The target is the Cupin 2 conserved barrel domain protein from Dethiosulfovibrio.

Target sequence: MKDLFVDYSGVRPRLDNGDMVQKVLARGGKLMLAETAFPKKGAVLPDHSHDHEQVTYMVKGRLLFSVEGVRREIGPGDSVYIPANAVHGARVLEDGTVAVDAFTPQREDFLE

Starting nanobody, numbered sequentially rather than by an antibody scheme: EVQLVESGGGLVQAGGSLRLSCVASGIIKSLYSMAWYRQPPGNERDWVATIYGSTTKYADSVKGRFTVSRDNAKNTLYLQMNSLEPEDTATYYCWDGSRNIWGQGTLVTVSS

Predicted starting complex, target first:
Amino acid sequence: MKDLFVDYSGVRPRLDNGDMVQKVLARGGKLMLAETAFPKKGAVLPDHSHDHEQVTYMVKGRLLFSVEGVRREIGPGDSVYIPANAVHGARVLEDGTVAVDAFTPQREDFLE
Amino acid sequence: EVQLVESGGGLVQAGGSLRLSCVASGIIKSLYSMAWYRQPPGNERDWVATIYGSTTKYADSVKGRFTVSRDNAKNTLYLQMNSLEPEDTATYYCWDGSRNIWGQGTLVTVSS
Repeated sequence: MKDLFVDYSGVRPRLDNGDMVQKVLARGGKLMLAETAFPKKGAVLPDHSHDHEQVTYMVKGRLLFSVEGVRREIGPGDSVYIPANAVHGARVLEDGTVAVDAFTPQREDFLE
Repeated sequence: EVQLVESGGGLVQAGGSLRLSCVASGIIKSLYSMAWYRQPPGNERDWVATIYGSTTKYADSVKGRFTVSRDNAKNTLYLQMNSLEPEDTATYYCWDGSRNIWGQGTLVTVSS
């Protein structure tokens, strides 16, 4: 049984590769919340797509975010909706940038 | 750590075929989210094909000619390229979308 409450202090990264530190937070059924931290500016997530709908919320720092060719800088408090199969990508504009992503359905590749 | 190594590039006449391989090394459970990109000489890196779970998608320029597949037992991603055209000349890279890592690339040159 999956816990309903997730204590952040106990969450270990699913990915930690120098460019990104990614943690799967609360999830269940058709929903997943994941946090991505970017230690250094200049990191790039290339334009890509997936079947998941996604909402990105900016916790701190700054991203140059692209959705279907529309580019916009986003900072703390901003959010972005990425429809299913929309091409999107990002460039990190500040050290220590942190974003949270909600996906439906869950990103099964994050659970490996 | 996970590393990606492409191979299978080379010189081929227009109309010919090549199969590219991308072997993943390190501790890997699956190649769930993988893609091929290509960079023509002097140009930006363009998306070619994606495999995510059981779903495949292709750029319009290669649809019907290229097939992406994987063999999880061998930790290998493939790109079968048929009916090659001079415009397919590029360095081909594999990308792991779950880990945001790239291979070193393999050069494909298509002569007329």

All structures and binding outcomes here are computer predictions, not measurements.

## Mutant 1: T55→S and G97→V

In the starting binder, T55 of CDR2 grazes target D51, and G97 of CDR3 grazes target R107. With T55→S and G97→V together, predicted binding deteriorates sharply. The mutant cannot be placed reliably on the target. Valine may crowd or restrict CDR3, but the two effects cannot be separated. The starting sequence remains the working design.

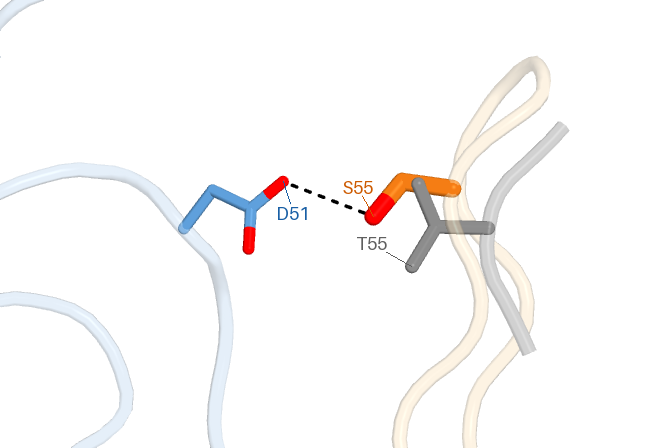
T55→S near target D51, with the old side chain gray, the new one orange and target residues blue. Only one of the repeated predictions is pictured each time, with dashes for its possible hydrogen bonds; the text follows the consensus of the predictions, so the two can differ.

## Mutant 2: R99→Y and N100→G

In CDR3, R99 rests against target L15, forms a salt bridge with E112 and hydrogen-bonds through its backbone to N17. Its neighbor N100 contacts target M20 and hydrogen-bonds to the backbone of V44. According to the model, R99→Y with N100→G greatly decreases binding, and the pair is dropped. No dependable complex emerges; the lost charge and a looser loop are both possible causes.

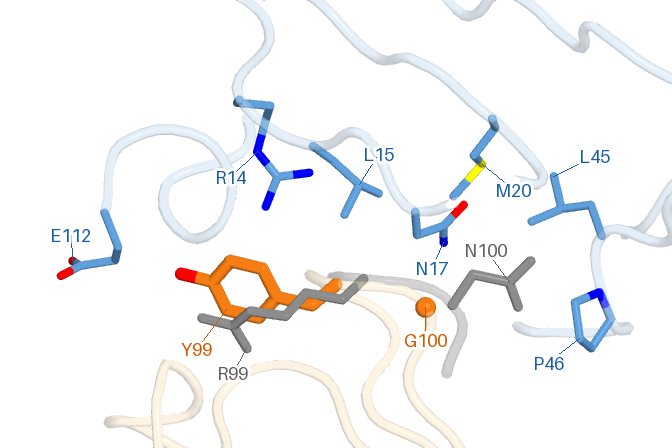
R99→Y and N100→G with target R14, L15, N17, M20 and E112.

## Mutant 3: K57→T

K57 in CDR2 forms a salt bridge with target D51 and a hydrogen bond with N85. With K57→T, the expected affinity falls steeply, so lysine stays. The new geometry is uncertain, but short, neutral threonine probably cannot replace a long cation reaching toward an acidic surface.

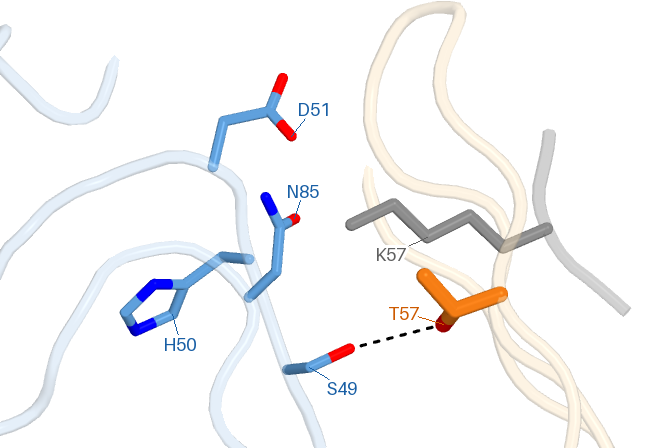
K57→T with target S49, H50, D51 and N85.

## Mutant 4: N100→Q

N100→Q lengthens the CDR3 side chain that meets target M20 and the backbone of V44. Predicted affinity goes down, and the mutation is discarded. Its contacts cannot be assigned with confidence, although the extra methylene may carry the amide past its hydrogen-bonding partner.

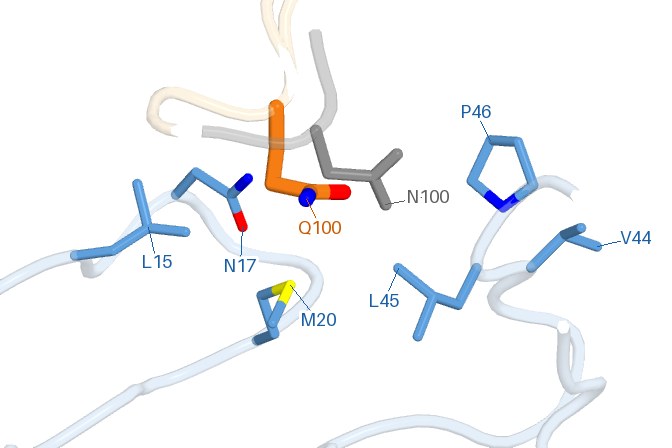
N100→Q with target L15, N17, M20 and V44.

## Mutant 5: Y52→F and N100→Q

Y52 in CDR2 lies against target H52, R107 and D109, hydrogen-bonding to the last two, while binder N100 meets target M20 and V44. If Y52→F and N100→Q are made, binding is likely to be poorer, and neither is kept. The binding mode is unresolved. Phenylalanine lacks the hydrogen-bonding hydroxyl, but N100→Q is already unfavorable alone, so the cost of Y52→F is unclear.

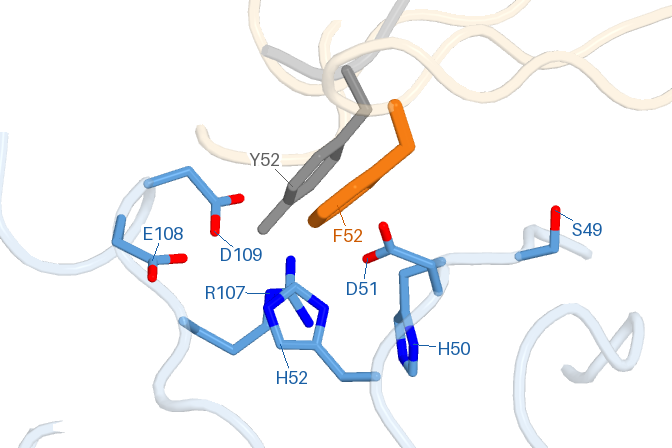
Y52→F with target H52, R107, E108 and D109.

## Mutant 6: S98→T

S98 in CDR3 hydrogen-bonds through its backbone to target R14, and both touches and hydrogen-bonds to D109. The computed verdict on S98→T is a loss, leaving the working design unchanged. No trustworthy structure shows why; threonine's added methyl may be awkward in the loop's present surroundings.

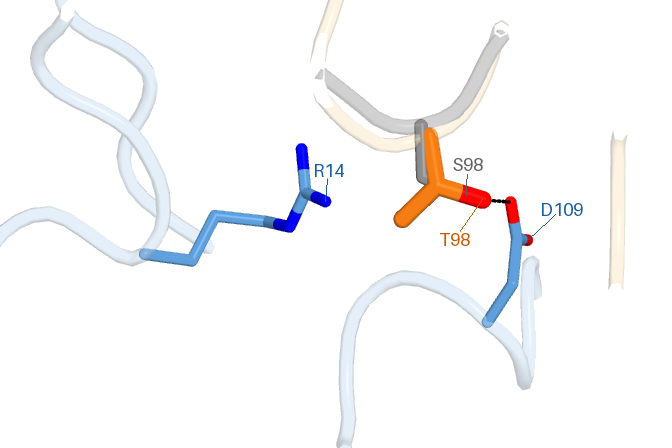
S98→T with target R14 and D109.

## Mutant 7: N100→V and I101→N

Binder N100 engages target M20 and V44, while the next CDR3 residue, I101, only brushes target N17. Under N100→V and I101→N, modelled binding deteriorates severely, and both are set aside. The model settles on no clear arrangement. Valine cannot reproduce the amide's hydrogen bond, which may contribute, as may the loss of hydrophobic bulk at position 101.

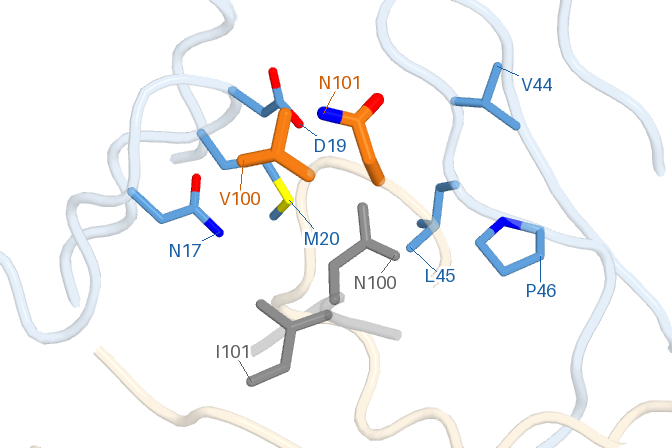
N100→V and I101→N laid onto the earlier design's pose, with target N17, M20 and V44.

## Mutant 8: K57→N

K57→N places a neutral amide where the binder's lysine reaches target D51 and N85. The model indicates that this strongly decreases binding, and lysine is retained. No new contacts can be trusted, but the agreement with K57→T suggests that polarity is insufficient here without charge or length.

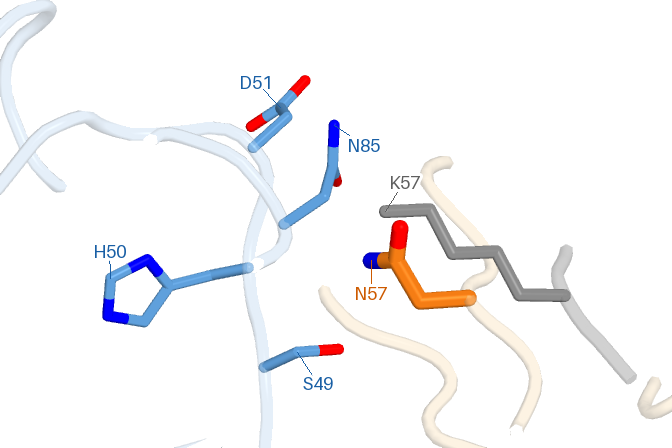
K57→N with target S49, H50, D51 and N85.

## Mutant 9: Y32→D and N100→Y

Y32 in CDR1 lies along target E108 and D109, hydrogen-bonding to E108, and binder N100 contacts target M20 and V44. With Y32→D and N100→Y, computed affinity falls, so the working design stands.

Binder D32 makes no lasting contact, plausibly because the acidic pair repels it. Y100 settles against target L15, M20 and L45 but lacks the bond to V44. Hydrogen bonds from binder K57 to target N85 and from binder R99 to target N17 also disappear. The added hydrophobic contact apparently does not repay these losses.

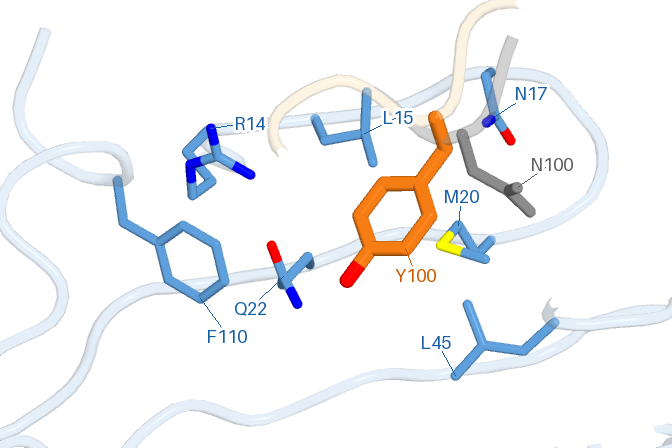
N100→Y with target L15, N17, M20 and L45.

## Mutant 10: K29→S and S33→H

In CDR1, K29 leans on target E112, and S33 makes marginal contact with D109. Predicted affinity for the mutant carrying K29→S and S33→H goes up, and it becomes the working design.

S29 only skims target E112, but H33 packs against D109 and hydrogen-bonds to both R107 and D109. Binder Y52 also gains a hydrogen bond to target E108. Histidine plausibly spans a gap that serine cannot, although neither mutation is tested alone.

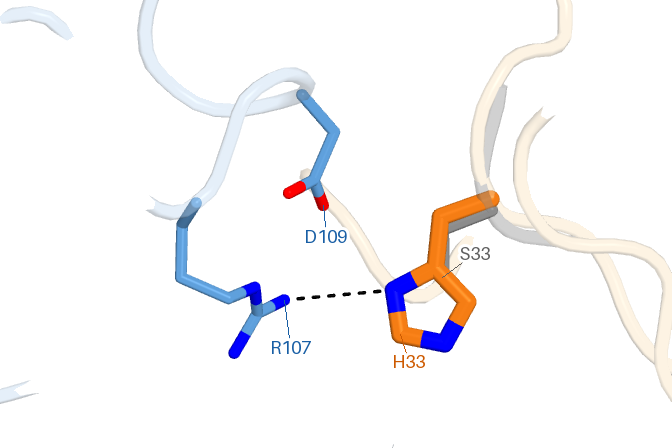
S33→H with target R107 and D109.

## Mutant 11: S98→T

In the new working design, S98 still bonds to target R14 and D109. If S98→T is made here, binding is likely to be much poorer, so serine stays. The complex is again too uncertain to interpret, and the CDR1 mutations at 29 and 33 do not appear to help the binder accommodate threonine.

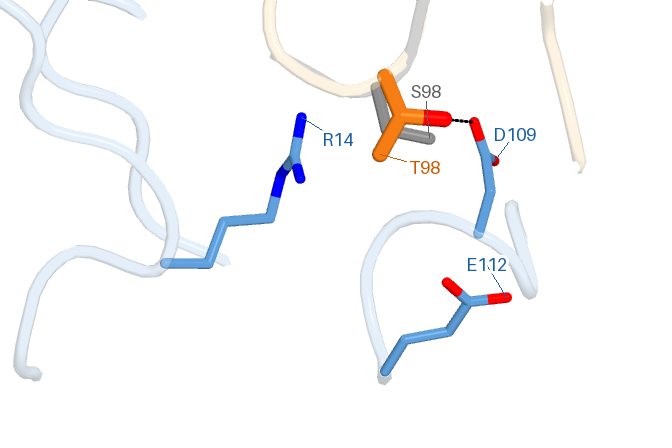
S98→T with target R14, D109 and E112.

## Mutant 12: S29→I and Y52→N

Binder S29 lightly touches target E112, whereas Y52 hydrogen-bonds to target H52, E108 and D109 and presses against H52 and D109. For S29→I with Y52→N, the predicted verdict is a large loss, and the pair is rejected. No reliable placement is found. Asparagine probably lacks the reach and surface of the aromatic ring, though isoleucine may share responsibility.

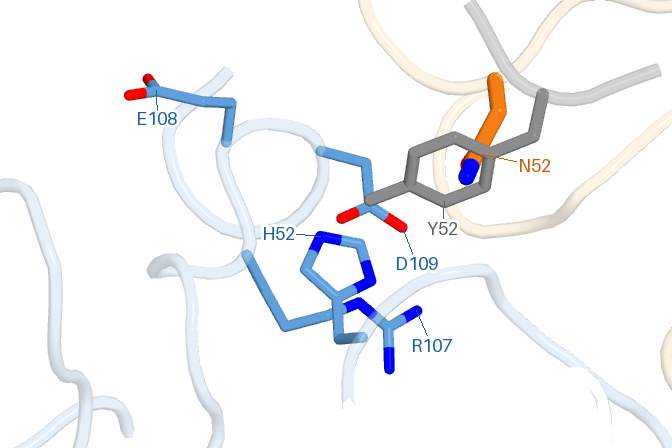
Y52→N with target H52, R107, E108 and D109.

## Mutant 13: S29→P and T55→S

S29→P and T55→S alter binder residues that scarcely reach target E112 and D51, respectively. Predicted binding holds about steady, and the working design is unchanged. P29 rests on E112, while S55 has no persistent partner. Both positions seem tolerant, which points to G97→V as the likelier cause of the loss in mutant 1.

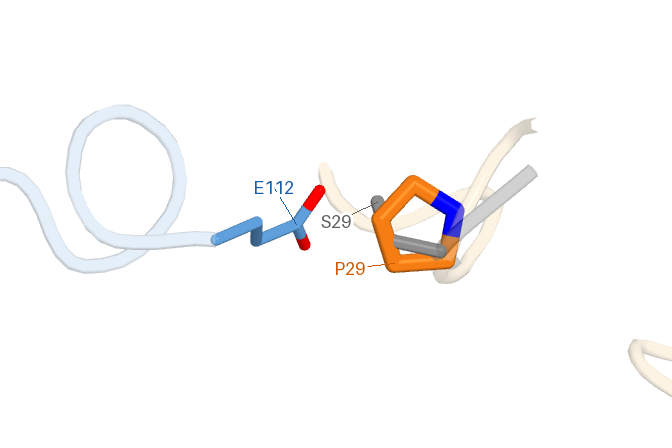
S29→P with target E112.

## Mutant 14: S98→W and R99→K

In CDR3, S98 bonds to target R14 and D109, while R99 contacts L15 and bonds through its backbone to N17. According to the model, S98→W with R99→K greatly decreases binding, and neither is adopted. The mutant has no well-defined pose. Tryptophan may be too bulky for the serine site, although lysine could also disturb the loop.

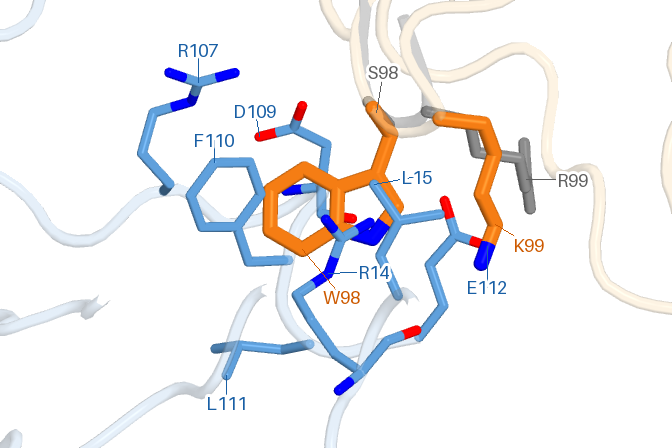
S98→W and R99→K laid onto the earlier design's pose, with target R14, L15, D109 and E112.

## Mutant 15: Y32→K

Y32→K replaces the CDR1 ring lying against target E108 and D109 with a flexible cation. The expected affinity rises, and the mutation joins the working design.

K32 touches the same two acidic residues, so charge complementarity is the likely benefit, consistent with the loss in the mutant carrying Y32→D. Nearby, binder H33 trades its contacts with target D109 for packing against H48 and a hydrogen bond to the backbone of S49. Framework Y37 gains packing against target D47, while binder Y52 loses its hydrogen bond to target H52.

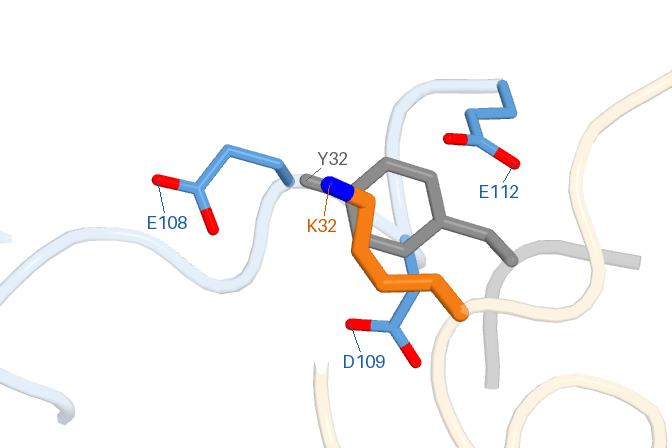
Y32→K with target E108, D109 and E112.

## Mutant 16: S29→G and S98→T

Binder S29 remains at the fringe of target E112, and S98 bonds to R14 and D109. If S29→G and S98→T are made together, binding is likely to be better, and both are carried forward.

G29 has no stable contact, and T98 simply preserves serine's interactions, so the contacts do not explain the gain. Since threonine is unfavorable in two earlier backgrounds, its effect may depend on G29, K32 or both. Alternatively, a benefit from glycine may outweigh its cost.

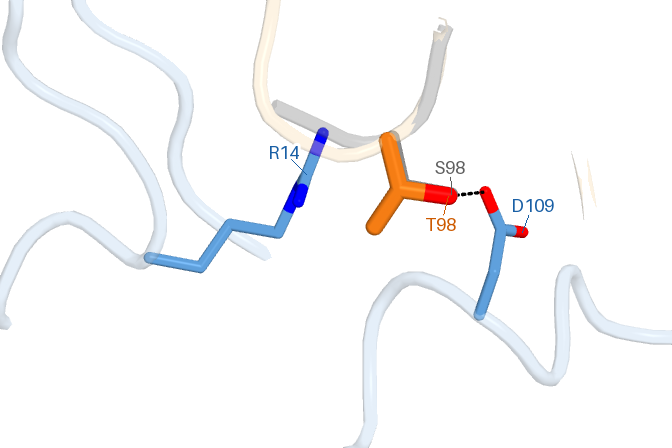
S98→T with target R14 and D109.

## Mutant 17: K32→D and Y52→F

Binder K32 now contacts target D109, and Y52 nestles among target H50, H52, R107 and D109, hydrogen-bonding to D109. The computed verdict on K32→D with Y52→F is a heavy loss, and both are discarded. No credible complex is obtained. Placing a negative charge beside D109 and removing a hydroxyl that bonds to it could each be costly.

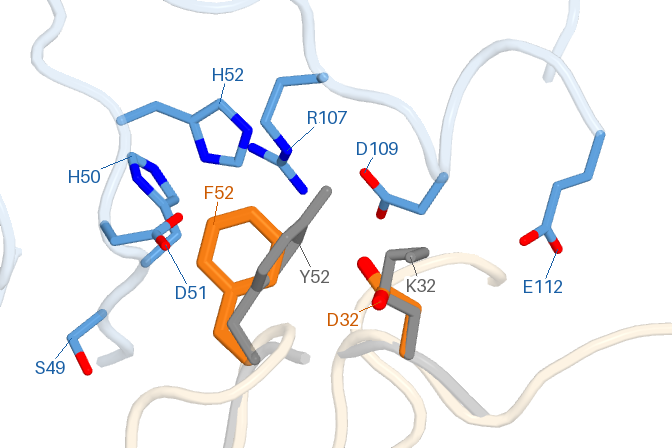
Y52→F and K32→D laid onto the earlier design's pose, with target H50, H52, R107 and D109.

## The final design and the target's preferences

The best design is mutant 16, which carries K29→G, Y32→K, S33→H and S98→T relative to the start. It is predicted to bind far better than the starting nanobody, with a confidently modelled interface.

Final sequence: EVQLVESGGGLVQAGGSLRLSCVASGIIGSLKHMAWYRQPPGNERDWVATIYGSTTKYADSVKGRFTVSRDNAKNTLYLQMNSLEPEDTATYYCWDGTRNIWGQGTLVTVSS

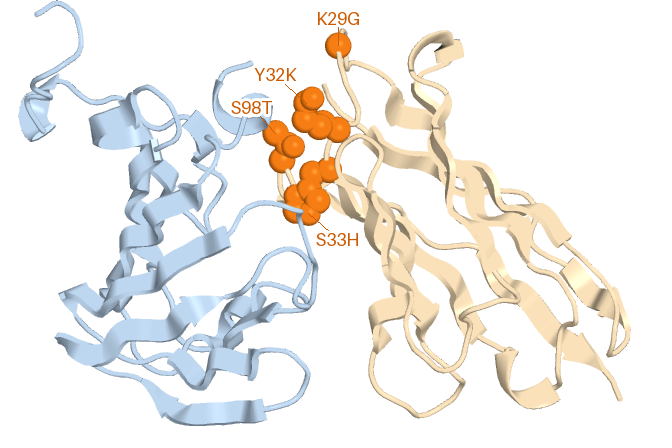
The final complex, with the target pale blue, the binder pale orange and side chains that differ from the start as orange spheres.

The predictions favor a binder that surrounds target D109 with positive charge and hydrogen-bond donors: lysine at 32, tyrosine at 52 and a small hydroxyl residue at 98, where the choice of serine or threonine appears to depend on context. Histidine at 33 bridges target H48, S49 and R107, and binder S30 bonds to target E112. Position 57 favors a long cation, which finally pairs with target E68 rather than D51. The binder's aromatic Y37, W47, W95 and W102 cover target L45 to H48 and V87, although no mutant tests them.

The predictions argue against short neutral residues at 57 and glutamine at 100. Paired mutations also caution, less decisively, against aspartate at 32, replacing Y52, and bulk at 97 or 98. Every mutant altering binder positions 99 to 101 fares worse, even though these are not among the final design's main contacts. The peripheral positions 29 and 55 appear to offer the most room for variation.